Student: The target is a phage tail protein, with this sequence: MSNTYKTISGDMWDSIAFKALGGERYTDRLIKANLQYRETVIFPAGVVLELPAIEPEISAALPPWKEAGNE

The starting minibinder is: SYYNADSVTVVIRRVKGEDPIVYIKIFDENGNPIPATRFMSDLSDDEVKQLLIRVVRQKFGVDAENIKFEIIHEQ

Computed backbone of the complex, before any changes:
């Protein structure tokens, strides 16, 4: 349940990715998690989509003087 | 119809490759952009245009004769 998003009327893939995943850069991953709806352009209300797990991918997120502590 | 617009331009960008993504930008009659979107499809260009005619008519109230299409294929 915590990994789903229920659409509202007028939703689009990019707007859902922005709202639910934090950025339109995640839109392709959202589509791939929901291939049964891949050809939807504008959603009606009430469609339940699976939300993929998203990790930050910004390599410069750490301060310059600090390497990501070796894991 | 959600909007009262006389005409729109629909720019379709298709990138061939592993995932057939169709990118869509729409501009109103004044050239103002409407939020972009995308979807995944292997539909032909004609089928994509027919799908988008229905979407644009429903969302903007614009008849097919007032919709301009530009299609860009990237390799």

All structures and binding outcomes here are computed, not measured.

The first mutant combines R38->K, M40->V and L51->R. Binder R38 forms salt bridges with target D14 and D28, binder M40 lies against target I31, K32, L35 and R38, and binder L51 touches target V41. What happens?

Tutor: It is far inferior by the score, so the starting design remains the current lead. No reliable pose emerges. Lysine may not reproduce arginine's reach to both aspartates, but any of the mutations could be responsible.

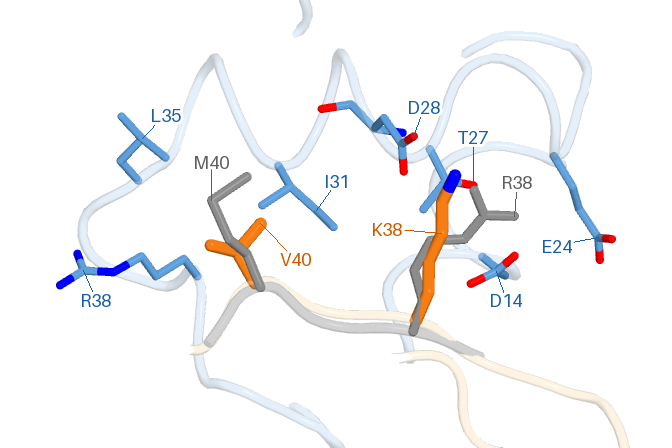
R38->K and M40->V laid onto the earlier pose near target D14, D28 and I31, with old side chains gray, new ones orange and target residues blue. The close-ups each come from a single predicted structure, whose polar contacts are dashed; the text counts only contacts that most of the models share.

Student: Binder D19, in a loop, forms a salt bridge with target K32. What about D19->Y?

Tutor: The predicted effect is neutral, and the lead stays. Tyrosine rests against target K32 and L35, perhaps making up in packing for the lost charge pair.

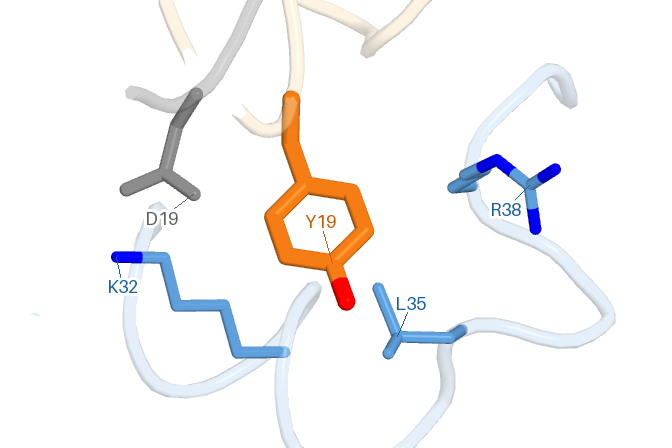
D19->Y beside target K32, L35 and R38.

Student: L43->K changes a loop leucine that touches target E39. How does it fare?

Tutor: This mutant is far superior by the score and becomes the current lead. Lysine keeps the contact and adds a salt bridge to target E39, probably suiting that acidic neighbour better than a purely hydrocarbon side chain. Binder T37 also gains a hydrogen bond to the backbone of target D14.

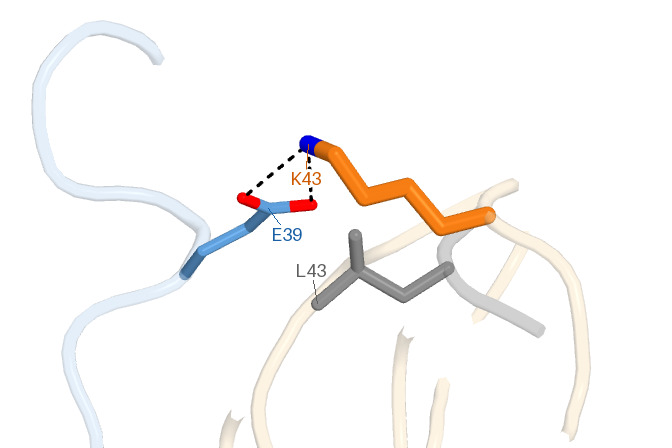
L43->K beside target E39.

Student: In the same loop, binder S41 hydrogen-bonds to target E39. What does S41->T do?

Tutor: The score is about level, so serine stays. Threonine makes the same hydrogen bond, and its extra methyl seems to offer no net benefit.

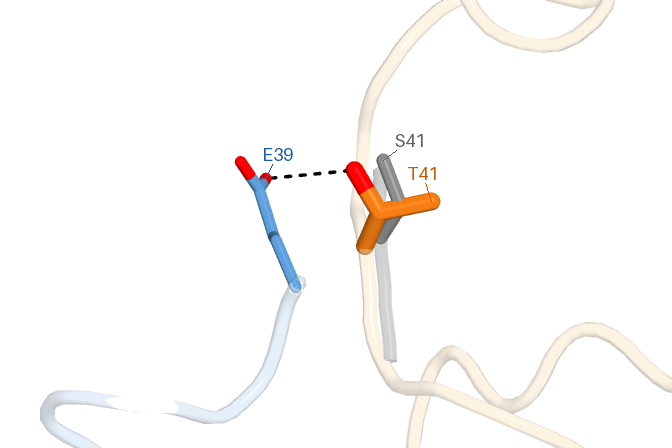
S41->T near target E39, with the old binder laid onto the new pose.

Student: Next come D19->P and L51->K. Binder D19 pairs with target K32, while helical L51 now only grazes target E39 and V41.

Tutor: Their predicted effect is neutral, and neither is kept. Proline has no lasting target contact, while lysine touches target V41 and hydrogen-bonds to the backbone of target E39. A loss and a gain may cancel, or both may matter little.

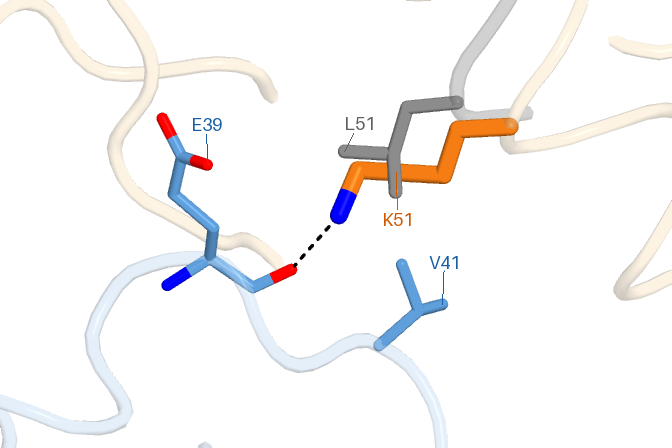
L51->K beside target E39 and V41.

Student: What about F39->I with K59->N? Binder F39, on the third strand, sits against target E39 and V41, and binder K59, in the helix, meets target I42.

Tutor: The predicted effect is positive, and both enter the current lead. The new residues keep the same partners, while binder I24 and L52 regain contact with target V41. The smaller isoleucine may let its neighbours close around that valine, though its share cannot be separated from the asparagine's.

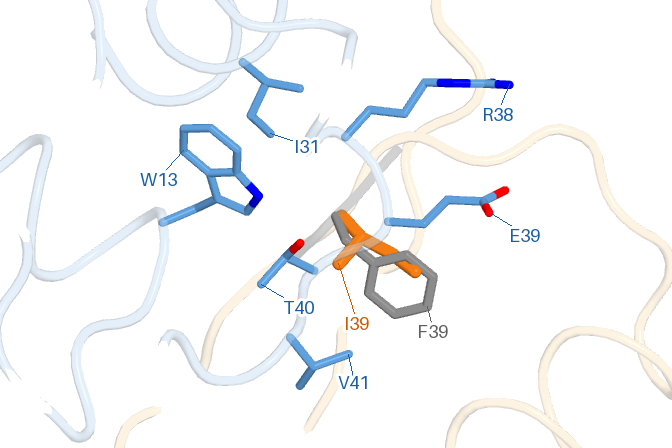
F39->I among target W13, E39 and V41.

Student: D6->K reverses the charge of a loop residue with no stable target contact. Does it matter?

Tutor: By the score, hardly at all, and the lead is unchanged. Lysine finds no partner either, presumably being too far from the target.

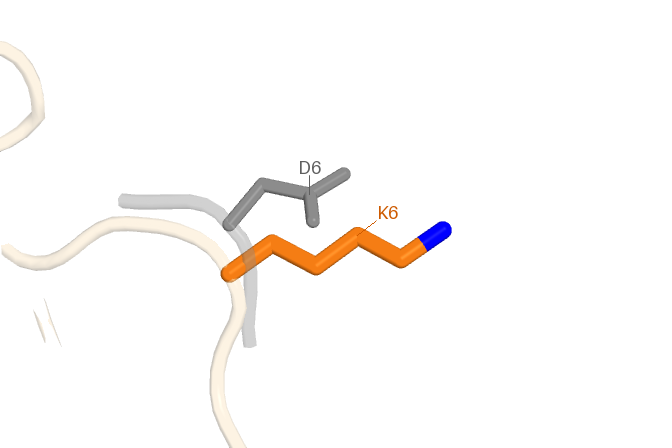
D6->K, with no target residue near enough to draw.

Student: Now take R38->H, I39->F and K43->L. Binder R38 bridges target D14 and D28, binder I39 touches target E39 and V41, and binder K43 pairs with target E39.

Tutor: The predicted effect is strongly negative, so the mutant is dropped. Histidine still hydrogen-bonds to both aspartates, but the salt bridges from binder positions 38 and 43 disappear. Losing positive charge against this acidic surface is a plausible cause. Phenylalanine keeps the same partners, although its return may contribute too.

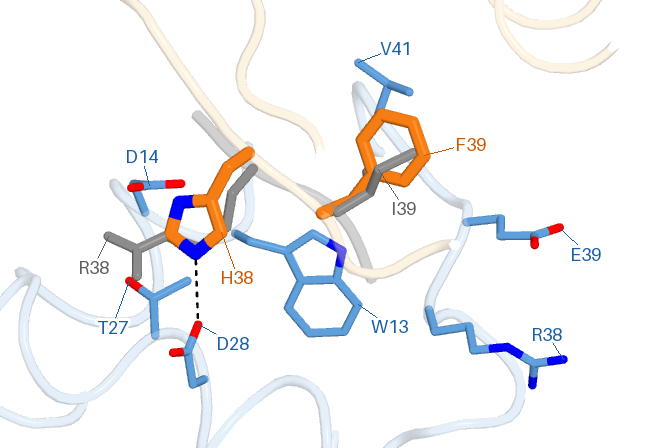
R38->H and I39->F near target D14, D28, E39 and V41.

Student: Binder N59 touches target I42 from the helix. How does N59->P compare?

Tutor: It is inferior by the score, and asparagine stays. Proline loses that contact and, lacking a backbone amide hydrogen, may distort the helix.

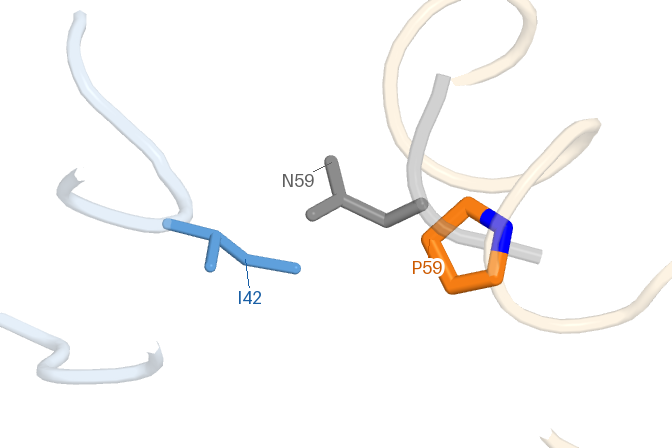
N59->P near target I42.

Student: What of I34->V, R38->E and N59->D? Binder I34 brushes target M12, binder R38 pairs with target D14 and D28, and binder N59 meets target I42.

Tutor: Together they are far inferior by the score and are discarded. The pose shifts, valine makes no lasting contact, and aspartate still touches target I42. Glutamate puts negative charge beside target D14, so repulsion replacing salt bridges is a likely contributor, though it is not tested alone.

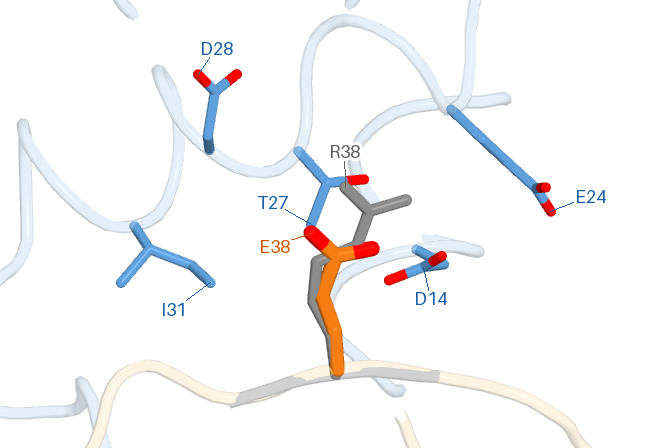
R38->E near target D14, T27 and D28.

Student: The next mutant has T37->S and L52->P. On the third strand, binder T37 touches target M12 and hydrogen-bonds to target D14. In the helix, binder L52 touches target V41.

Tutor: A large negative effect is predicted, and the lead stands. Serine loses the hydrogen bonds to target D14 and bonds to the backbone of target V41 instead. Proline still touches that valine but may disrupt the helix. Either mutation could account for the drop.

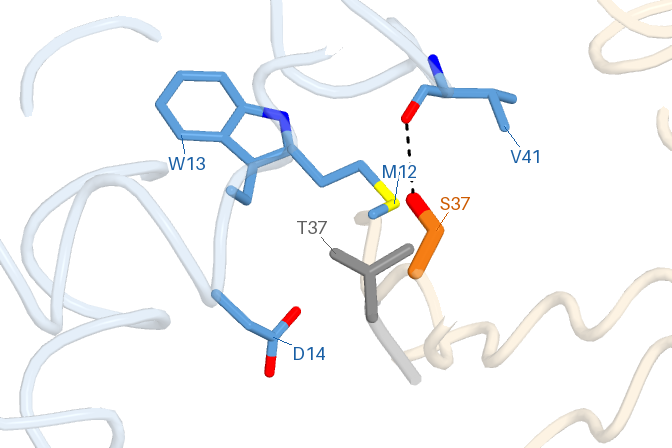
T37->S among target M12, D14 and V41.

Student: And A36->S, R38->I and I39->A, all on the third strand? The alanine skims target D14, the arginine bridges target D14 and D28, and the isoleucine lies against target E39 and V41.

Tutor: This mutant is far inferior by the score and is not kept. With no dependable pose, new contacts are unknown. Removing the arginine's charge and much of the neighbouring hydrophobic bulk plausibly strips the strand of its anchors.

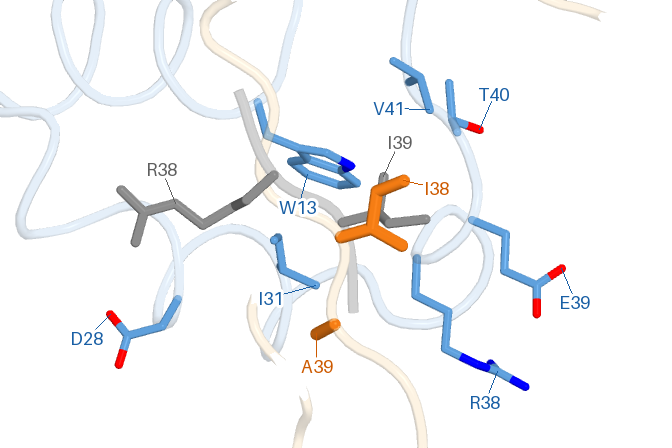
R38->I and I39->A near target D28, I31, E39 and V41.

Student: Consider V11->I, I24->L and P35->V, one on each strand. Binder V11 has no regular target contact, binder I24 touches target V41, and binder P35 touches target M12.

Tutor: The result is superior by the score, and all three join the current lead. Their partners are unchanged, so the contacts do not explain the gain. Valine generally suits a strand better than proline, and internal packing may improve, but no single mutation can be credited.

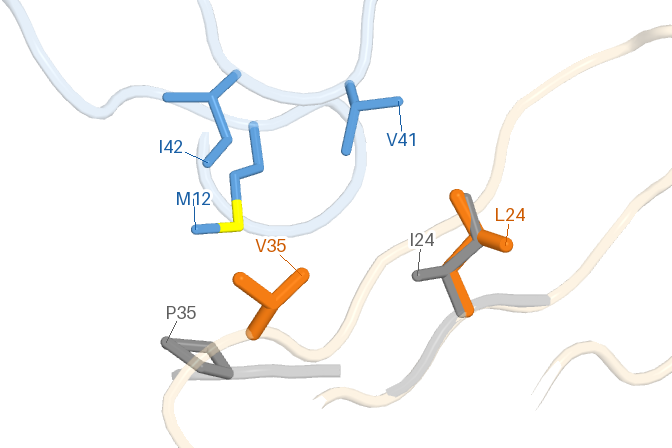
P35->V and I24->L near target M12, V41 and I42.

Student: Binder V35 touches target M12, and binder V55, in the helix, touches target V41 and I42. What do V35->I and V55->I bring?

Tutor: No appreciable change in the score, so both valines stay. Binder I35 additionally reaches target I42, but binder L52 and F60 lose their contacts with target V41 and I42, respectively. The extra bulk seems just to redistribute packing.

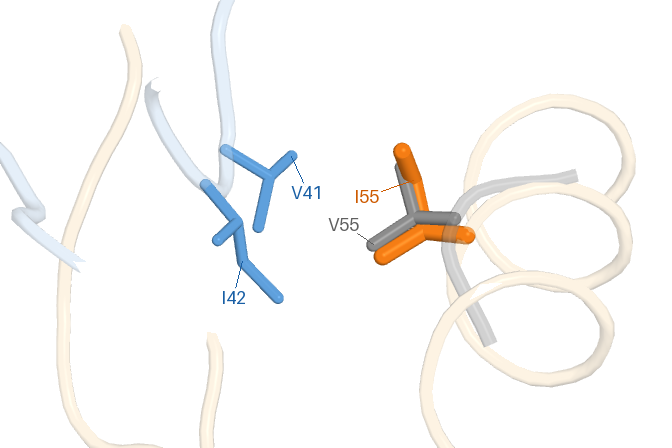
V55->I beside target V41 and I42.

Student: How about L52->M, where the leucine rests on target V41?

Tutor: The predicted effect is neutral, and leucine is retained. Methionine touches the same valine, suggesting that either hydrophobic side chain can serve.

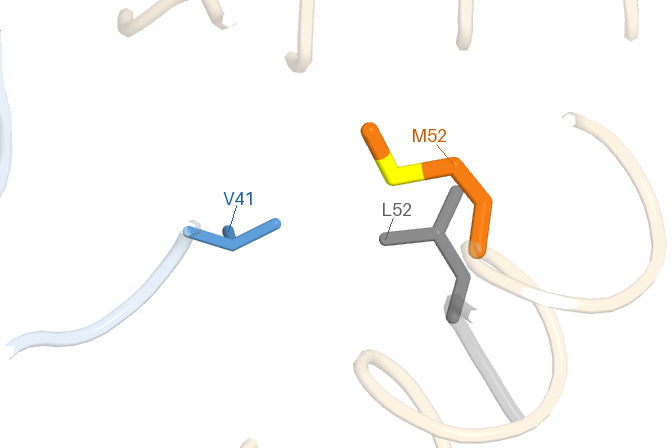
L52->M beside target V41.

Student: Then T37->Q comes with V55->I. Binder T37 hydrogen-bonds to the side chain of target D14 and the backbone of target W13 and D14. Binder V55 touches target V41 and I42.

Tutor: By the score this mutant is far inferior, leaving the lead as it is. Glutamine trades those hydrogen bonds for one to the backbone of target V41, and isoleucine misses target I42. Since V55->I was tolerated alongside V35->I, suspicion falls on the glutamine, without proof. Both threonine replacements lose the same bonding to target D14, hinting that shape matters as well as polarity.

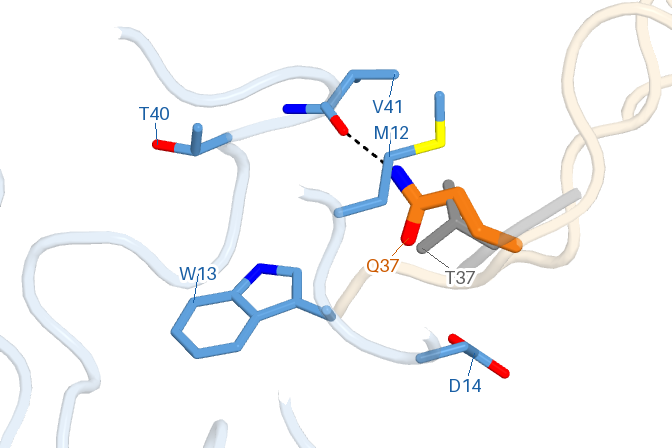
T37->Q among target M12, W13, D14 and V41.

Student: Binder A36 makes only glancing contact with target M12 and D14. What does A36->R give?

Tutor: The score is essentially unchanged, and alanine stays. Arginine forms a salt bridge with target E24, but the cost of ordering and desolvating a long side chain may offset it.

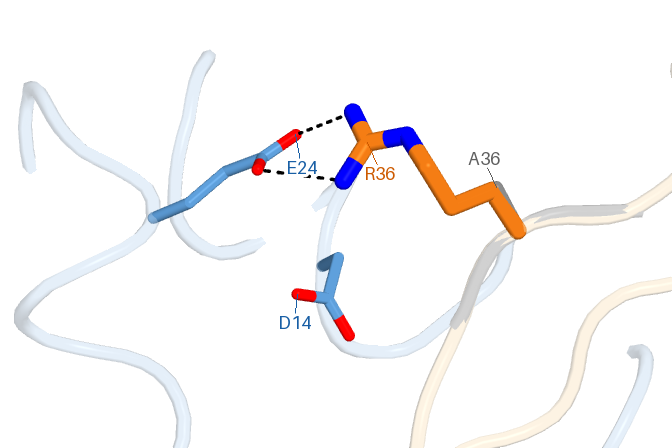
A36->R near target D14 and E24.

Student: What about I39->D, at the isoleucine lying against target E39 and V41?

Tutor: The predicted effect is large and negative, so isoleucine remains. No trustworthy pose is found. Aspartate would put a negative charge beside both a hydrophobic valine and a glutamate, which probably suits neither.

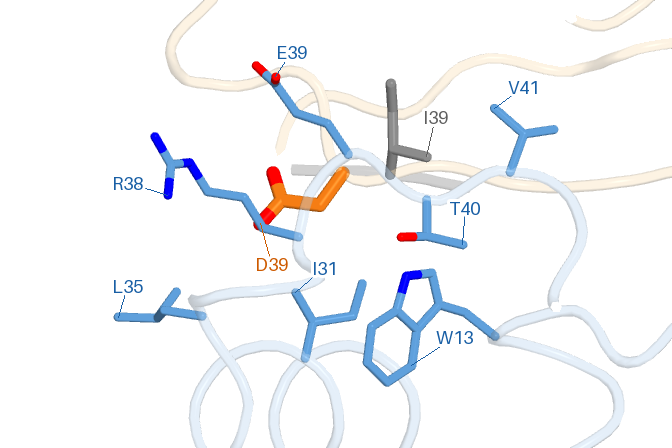
I39->D laid onto the earlier pose near target W13, E39 and V41.

Student: Binder F60, in the helix, touches target I42. How does F60->H fare?

Tutor: It is about even by the score and is not adopted. Histidine only grazes target I42, suggesting that this contact contributes little.

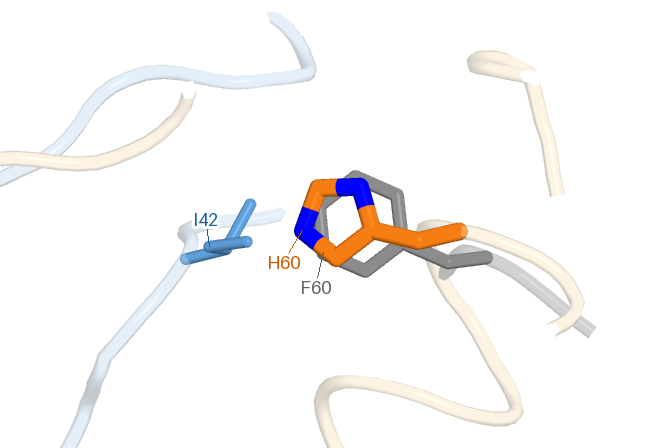
F60->H near target I42.

Student: Which design is best overall?

Tutor: The current lead, carrying V11->I, I24->L, P35->V, F39->I, L43->K and K59->N. It is far superior to the start by the score, and its interface is predicted with confidence. Its sequence is: SYYNADSVTVIIRRVKGEDPIVYLKIFDENGNPIVATRIMSDKSDDEVKQLLIRVVRQNFGVDAENIKFEIIHEQ

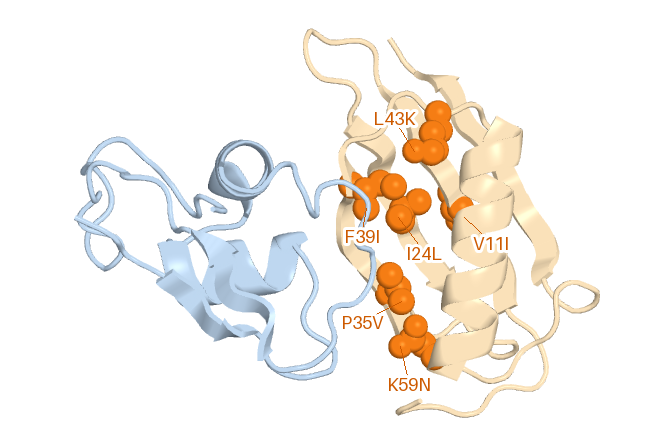
The final complex, with the target pale blue, the binder pale orange and side chains that differ from the start as orange spheres.

Student: So what does this target want from a binder?

Tutor: The predictions favor well-placed positive charge: binder R38 between target D14 and D28, and binder K43 against target E39, the clearest gain from a single mutation. Not every salt bridge helps, since adding one at binder position 36 or losing one at 19 changes little.

Along the binder's third strand, they favor threonine at 37 for hydrogen bonds to target W13 and D14, and a hydrophobic residue such as isoleucine at 39. Binder M40 adds packing on target I31 and K32 and a backbone hydrogen bond to target R38, while either serine or threonine at binder position 41 reaches target E39. Hydrophobic binder residues at 24, 52 and 55 cover target V41, and binder V35 meets target M12.

The predictions argue against an acidic residue at binder position 39 and proline in the helix. They also discourage replacing binder T37 or R38, although that evidence comes entirely from mutants carrying other mutations too.